A tryptophan one place from the end of the chain was the most distinctive residue of this site on heterochromatin protein 1 from Orchesella cincta. It sat in a loop-like tail following a helical stretch, and a patch of strands completed the surface facing the binder, a nanobody. The sequence used may be just one domain of the protein.

Target sequence: MAKAGGQELRKHSGLERGLELGRILGVADDKGKLVFLVKFKGEQEPELVPASVANAKWPQQVIHFYRNRINWI

Starting nanobody: QVQLQESGGGLVQTGGSLRLSCKASGRTSNFALNAWSRQAPGKQREFVASILTEPGSTYYSGSVKGRFTVSRDNAKETVYLQMNDLKPEDSAVYYCAALELGGRWNFNGIKVYWGRGTQVTVSS

Modelled complex:
């Protein structure tokens, strides 16, 4: 994916490289489209992943993320 | 605002079934997740089941897994909880919830709307 010699400076995303999900850090609503901020295992920088993708690939982790942020008072 | 209304509660014998409904009305929002919780007398409210609005993936507490099924009819904005093989320990007020994000690019803002609850009583 990344080329030697620096001709392509942009790293391919963890999603494009098929990396394992490490942790979901947050979620936002961008004009009715949900986007997750995720950190892939072995990567320092978090990345944005559309909810349509995250919900399909990691449904249980997405559900756990929401459950952990509910105030069950 | 958003209002959630549960229905379908009642009295049932051990081993029986009930189907709860939760209908959303008022200002309709982009809900990320719907959930069910329950509260028995003298206990704290506990999680029962949840469903992602899309693609409809579900998760259940261990105490109800295999007996309860959560589902959603997007066109009717209604969430269901099918409860089979009911036990006396399932007796509680059941509440539905809907989760809405608090605003654009607000990674910390989640709003939770709760219904008023419906009583489920399972007799021996």
């Amino acid at each position: 994916m990344a080329k030697a010699g620096g001709q392509e400076l942009r790293k391919h995303s963890g999603l494009e490289r098929g990396l394992e999900l490490g942790r979901i850090l947050g979620v936002a609503d961008d004009k009715g489209k949900l986007v997750f901020l995720v950190k892939f295992k072995g990567e320092q920088e978090p990345e944005l992943v559309p909810a349509s993708v995250a919900n399909a690939k990691w449904p249980q982790q997405v559900i756990h993320f929401y459950r952990n942020r509910i105030n069950w008072i | 605002q958003v209002q959630l209304q549960e229905s379908g509660g009642g009295l049932v014998q051990t081993g029986g079934s009930l189907r709860l409904s939760c209908k959303a009305s008022g200002r309709t929002s982009n809900f990320a997740l719907n959930a069910w919780s329950r509260q028995a007398p003298g206990k704290q409210r506990e999680f029962v089941a949840s469903i992602l609005t899309e693609p409809g993936s579900t998760y259940y507490s261990g105490s109800v897994k295999g007996r309860f099924t959560v589902s959603r009819d997007n066109a009717k904005e209604t969430v269901y909880l099918q409860m089979n093989d009911l036990k006396p320990e399932d007796s509680a007020v059941y509440y539905c919830a809907a989760l809405e994000l608090g605003g654009r690019w607000n990674f910390n803002g989640i709003k939770v709307y709760w219904g008023r609850g419906t009583q489920v009583t399972v007799s021996s």

Structures and outcomes were all computed, so each statement about binding was a prediction and none came from an experiment. Residues were numbered sequentially along each chain, without an antibody numbering scheme.

At the start, the nanobody's framework lay against that tryptophan, the target's Trp72. CDR1 and CDR2 covered the helical face around target Ile63, Tyr66 and Arg67, while CDR3 stretched from the strands around Ala28 to the tail at Ile70. Each trial altered the baseline, meaning the best design so far, and was compared with it.

The first trial, S50Y/Y59W in CDR2, left predicted affinity about the same. The binder's Ser50 had only grazed target Ile63 and Arg67, whereas tyrosine rested against both. Tryptophan at 59 held those same residues but gave up His64, and the binder's Phe47 lost Arg67. Gains and losses may have cancelled, and the baseline was kept.

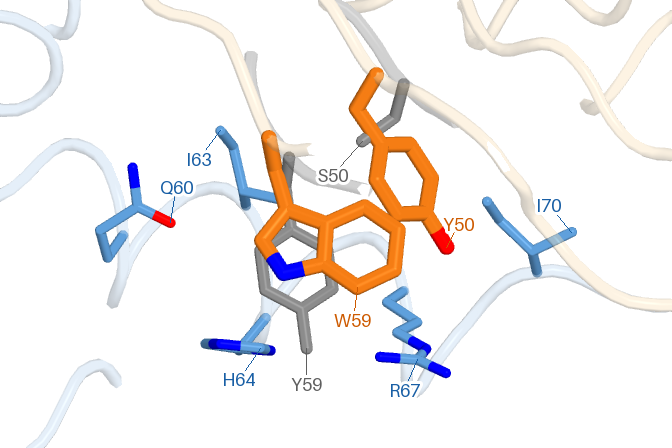
S50Y/Y59W near target Gln60, Ile63, His64, Arg67 and Ile70, with old side chains gray, new ones orange and target residues blue. Each close-up shows one of several predicted models, with close polar atoms joined by dashes; only those that persist from model to model count as bonds in the text.

G103H, in CDR3, made no real difference to the prediction. Glycine had scarcely reached target Asp29, and histidine came no closer to engaging it. The position seemed to have spare room with little to grip, and the swap was not adopted.

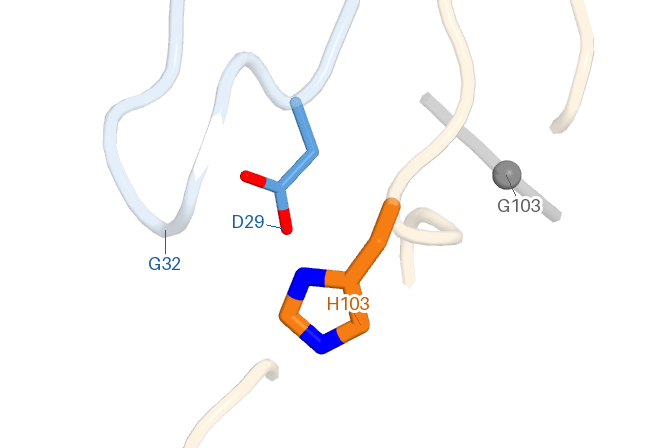
G103H beside target Asp29 and Gly32.

W105S, also in CDR3, was predicted to be tolerated, with no gain. The tryptophan had lain across target Ala28, Asp30 and Leu48, and the serine could not be placed reliably. The contacts did not explain why losing so large a ring cost so little. Trp105 stayed in the baseline.

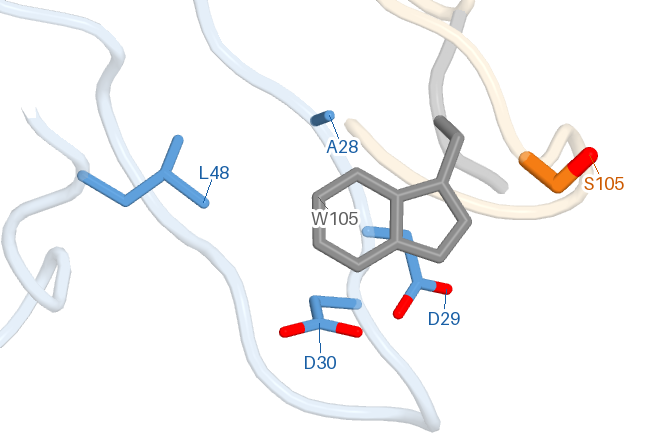
W105S with target Ala28, Asp29, Asp30 and Leu48.

With P55T/R104Y, predicted affinity decreased. In CDR2, Pro55 had rested on target Asn55. In CDR3, Arg104 had formed a salt bridge with target Asp30 while lying against the like-charged Lys31. The pair removed both a backbone constraint and a positive charge, but neither new residue had a dependable modelled position, and the loss could not be assigned to either swap.

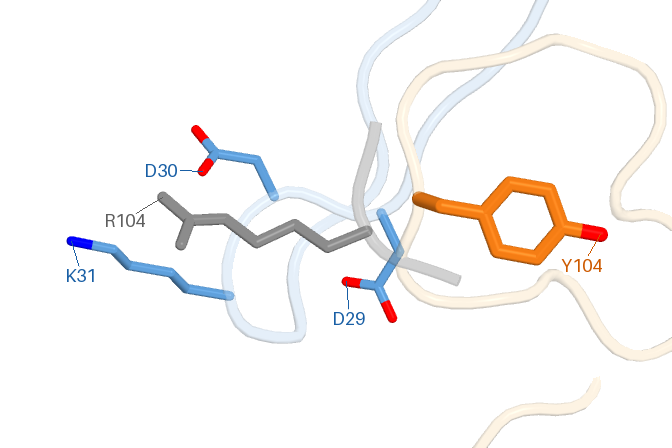
R104Y near target Asp29, Asp30 and Lys31.

V112T, near the end of CDR3, came out ahead in the prediction and became the baseline. Valine had leaned on target Ile70, while threonine, similar in shape but carrying a hydroxyl, hydrogen-bonded to the backbone of Asn71. The binder's Trp114 gained a hydrogen bond to that backbone too, its Arg45 met Trp72, and its Ile110 met Tyr66. An extended tail leaves backbone groups free to pair, which probably suited a small polar side chain.

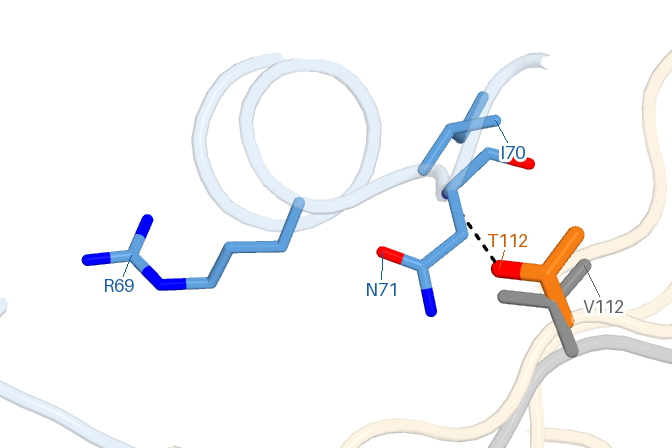
V112T alongside target Arg69, Ile70 and Asn71.

L33R/Y59F was predicted to be severely damaging. Leu33 in CDR1 had sat on target Ile63 and Tyr66, and Tyr59 in CDR2 on Ile63, His64 and Arg67. The model gave no trustworthy placement for either replacement. A positive charge on a hydrophobic patch close to target Arg67 was a plausible cause, though the loss of the tyrosine hydroxyl could not be ruled out.

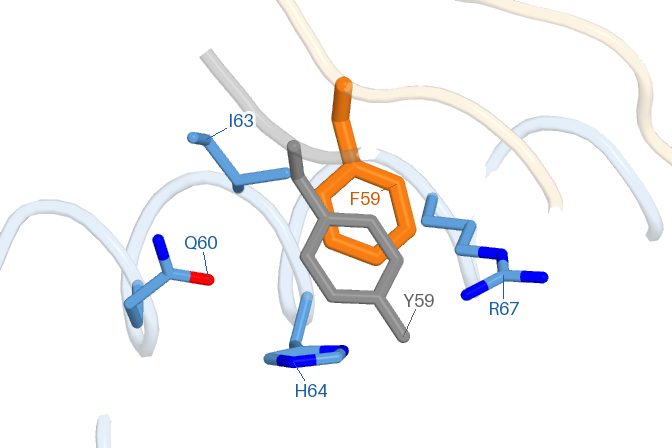
Y59F facing target Gln60, Ile63, His64 and Arg67.

The CDR2 swap L52I came out behind in the prediction. Leucine had nestled among target Asn55, Pro59, Val62, Ile63 and Tyr66, and isoleucine kept these apart from Pro59. Elsewhere the binder's Phe107 reached Leu48, while its Ile110 left Tyr66. Isoleucine branches closer to the backbone, and that shape may have fitted the helical face less well.

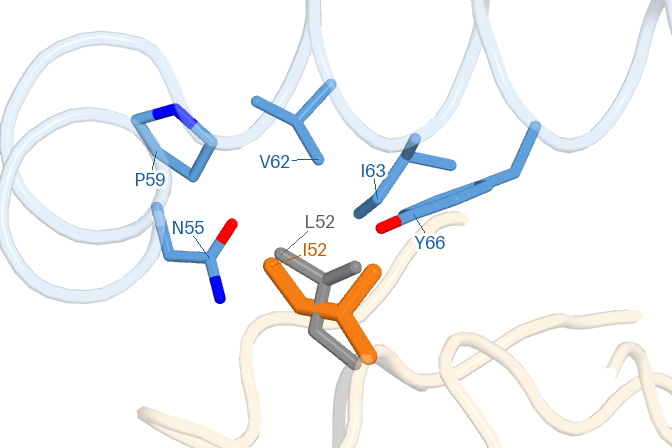
L52I among target Asn55, Pro59, Val62, Ile63 and Tyr66.

Predicted affinity increased with F107W in CDR3, and the swap was carried forward. Phenylalanine had covered target Gly26, Val27, Ala28 and Leu37, and the larger indole extended that cover to Leu48. The binder's Asn108 also gained hydrogen bonds to the backbone of Val27, although its Trp105 lost touch with Val35. The small glycine and alanine on this strand probably left room for a broad, flat ring.

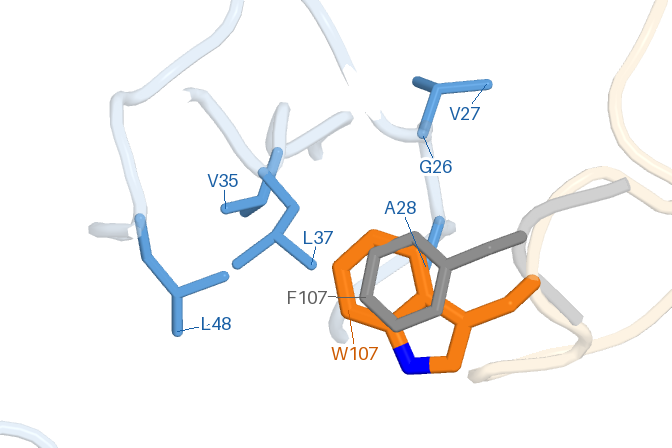
F107W over target Gly26, Val27, Ala28, Val35, Leu37 and Leu48.

L33F/R104P was predicted to be advantageous, and both swaps joined the baseline. Phenylalanine at 33 kept the leucine's hold on target Ile63 and Tyr66 and added Arg67 and Ile70. Arg104 by then had no salt bridge and merely lay against the like-charged target Lys31, whereas proline only brushed Asp29. The binder's Trp105 picked up Val35 and Leu48, while Asn108 lost its hydrogen bonds to Val27 and Ile110 lost Tyr66. Fuller packing, relief of charge repulsion or a stiffer CDR3 could each have helped, and the trial did not separate them.

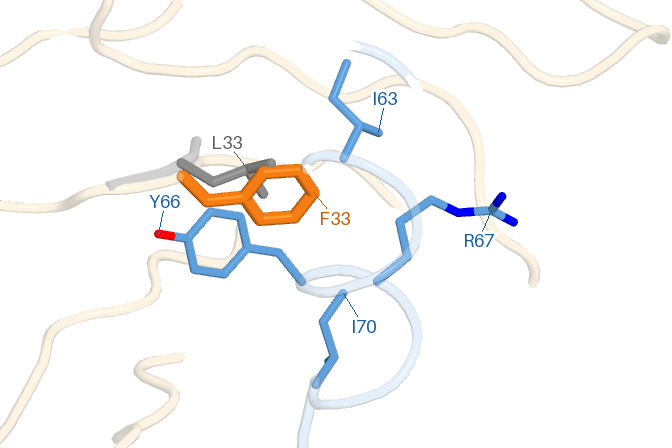
L33F against target Ile63, Tyr66, Arg67 and Ile70.

P104F lowered predicted affinity. The phenylalanine lay on target Lys31, making more contact than proline had with Asp29, but the binder's Leu99 lost Ile70 and its Ile110 lost Val27. Phe47 also replaced Arg45 against target Trp72. These distant shifts suggested that proline was useful for shaping the loop, and it was retained.

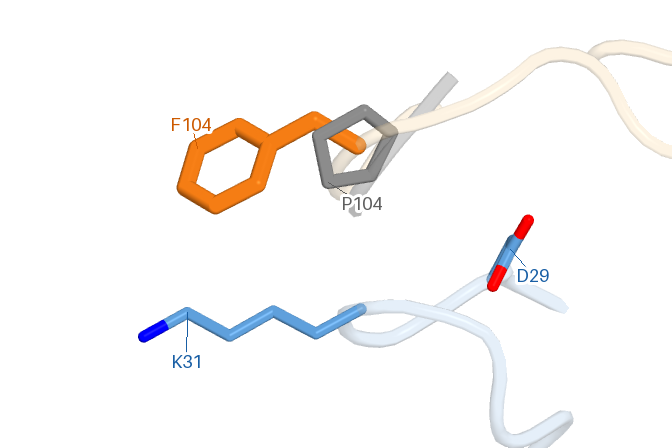
P104F next to target Asp29 and Lys31.

For A32L in CDR1, the prediction showed a decrease in affinity. Alanine had touched target Tyr66, and leucine reached Leu34 as well, but the backbone hydrogen bond between the binder's Trp105 and target Asp29 disappeared. The extra bulk may have nudged CDR3 out of place, outweighing the added contact.

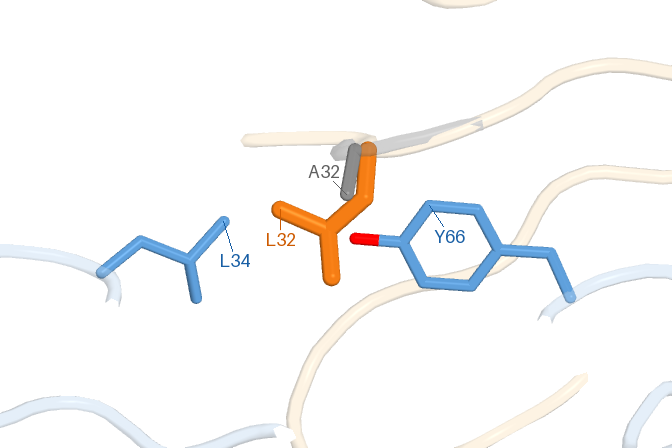
A32L with target Leu34 and Tyr66.

L52I, repeated on the updated baseline, was again predicted to be damaging. This time leucine and isoleucine touched the same target residues: Asn55, Val62, Ile63 and Tyr66. The contacts therefore offered no explanation, and the earlier loss of Pro59 was unlikely to be the whole story.

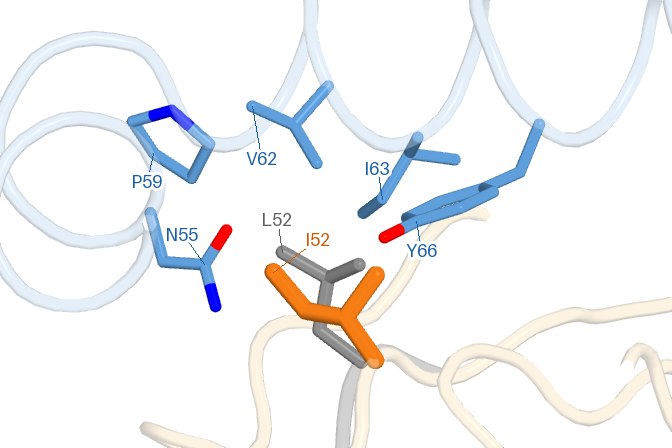
L52I set against target Asn55, Pro59, Val62, Ile63 and Tyr66.

Y59D fell behind the baseline in the prediction. The binder's tyrosine had spread over target Gln60, Ile63 and Arg67. Aspartate kept Ile63 and formed a salt bridge with Arg67, but no longer reached Gln60. An exposed charge pair often yields little because water competes for both partners, and here it apparently failed to replace the ring's broad surface.

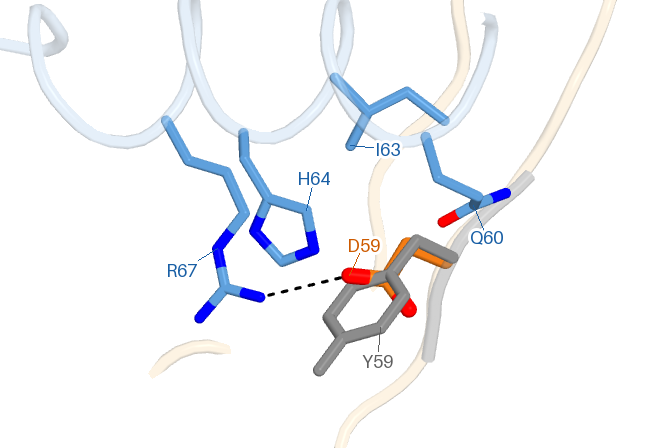
Y59D near target Gln60, Ile63, His64 and Arg67.

The CDR2 pair L52I/E54Q also reduced predicted affinity. Isoleucine kept the leucine's partners and added target Pro59, while glutamine preserved the glutamate's hydrogen bond to target Asn55, made through the binder's backbone. Nothing in these contacts accounted for the decline. It matched the behavior of L52I alone, so the effect of E54Q remained uncertain.

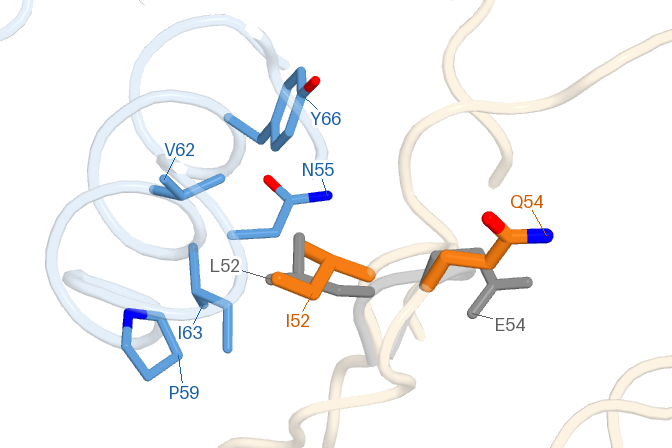
L52I/E54Q beside target Asn55, Pro59, Val62, Ile63 and Tyr66.

S57M, in CDR2, brought a large decrease in predicted affinity. Serine had only skimmed target Asn55, Pro59 and Ile63. Methionine pressed on Pro59, and the backbone hydrogen bond from the neighboring Thr58 to target Gln60 was lost, though the binder's Thr112 gained contact with Ile70. The long side chain probably pushed CDR2 away from the helix.

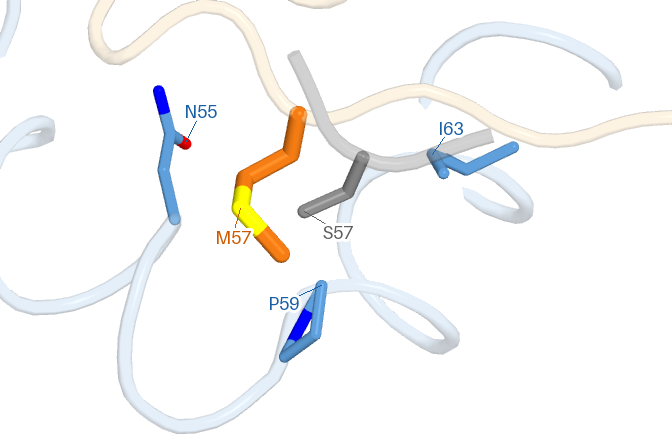
S57M facing target Asn55, Pro59 and Ile63.

L101D in CDR3 was predicted to be damaging. Leucine had covered target Val27, Ala28, Asp29 and Leu34. Aspartate let go of Val27 and Ala28 and brought its negative charge close to Asp29. The binder's Trp105 also lost Ala28, and new contacts from its Phe47, Gly103 and Trp107 did not compensate. Charge repulsion and weaker hydrophobic packing were the likely causes.

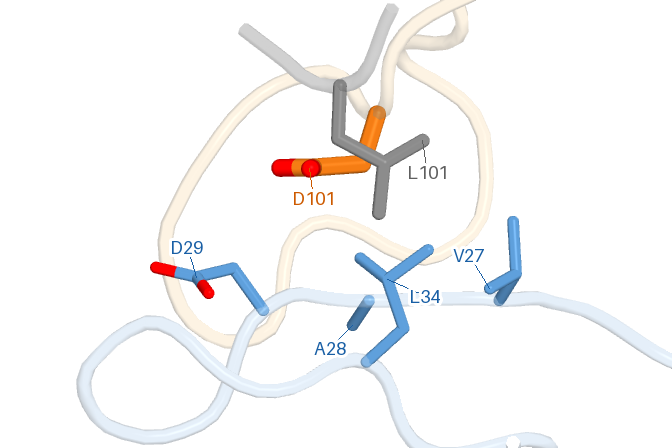
L101D with target Val27, Ala28, Asp29 and Leu34.

The best design overall carried L33F/R104P/F107W/V112T. It came out far ahead of the starting nanobody in the prediction, with moderate confidence in the modelled interface.

Final nanobody: QVQLQESGGGLVQTGGSLRLSCKASGRTSNFAFNAWSRQAPGKQREFVASILTEPGSTYYSGSVKGRFTVSRDNAKETVYLQMNDLKPEDSAVYYCAALELGGPWNWNGIKTYWGRGTQVTVSS

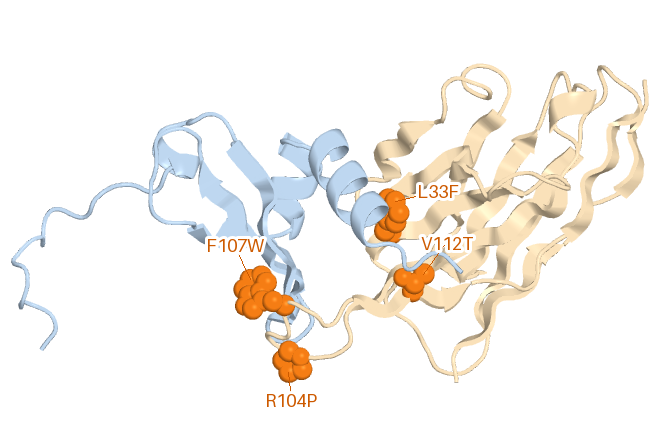
The whole final complex, with the target pale blue, the binder pale orange and the side chains that differ from the start shown as orange spheres.

Taken together, the predictions favored hydrophobic cover on the target's helical face and strands, with hydrogen bonds along its tail. Around target Ile63, Tyr66 and Arg67, they favored leucine at binder position 52 and an aromatic ring at 59, along with phenylalanine at 33, which was tested only together with R104P. The strand patch around target Val27 and Ala28 was best served by tryptophan at 107 and leucine at 101, with proline preferred to phenylalanine at nearby 104. At the tail, threonine at 112 paired with the backbone of target Asn71, while framework residues held Trp72. Binder positions 103 and 105 tolerated the swaps tried. The predictions argued against bulk at binder positions 32 and 57, isoleucine at 52, aspartate at 59 or 101 and, less certainly, arginine at 33.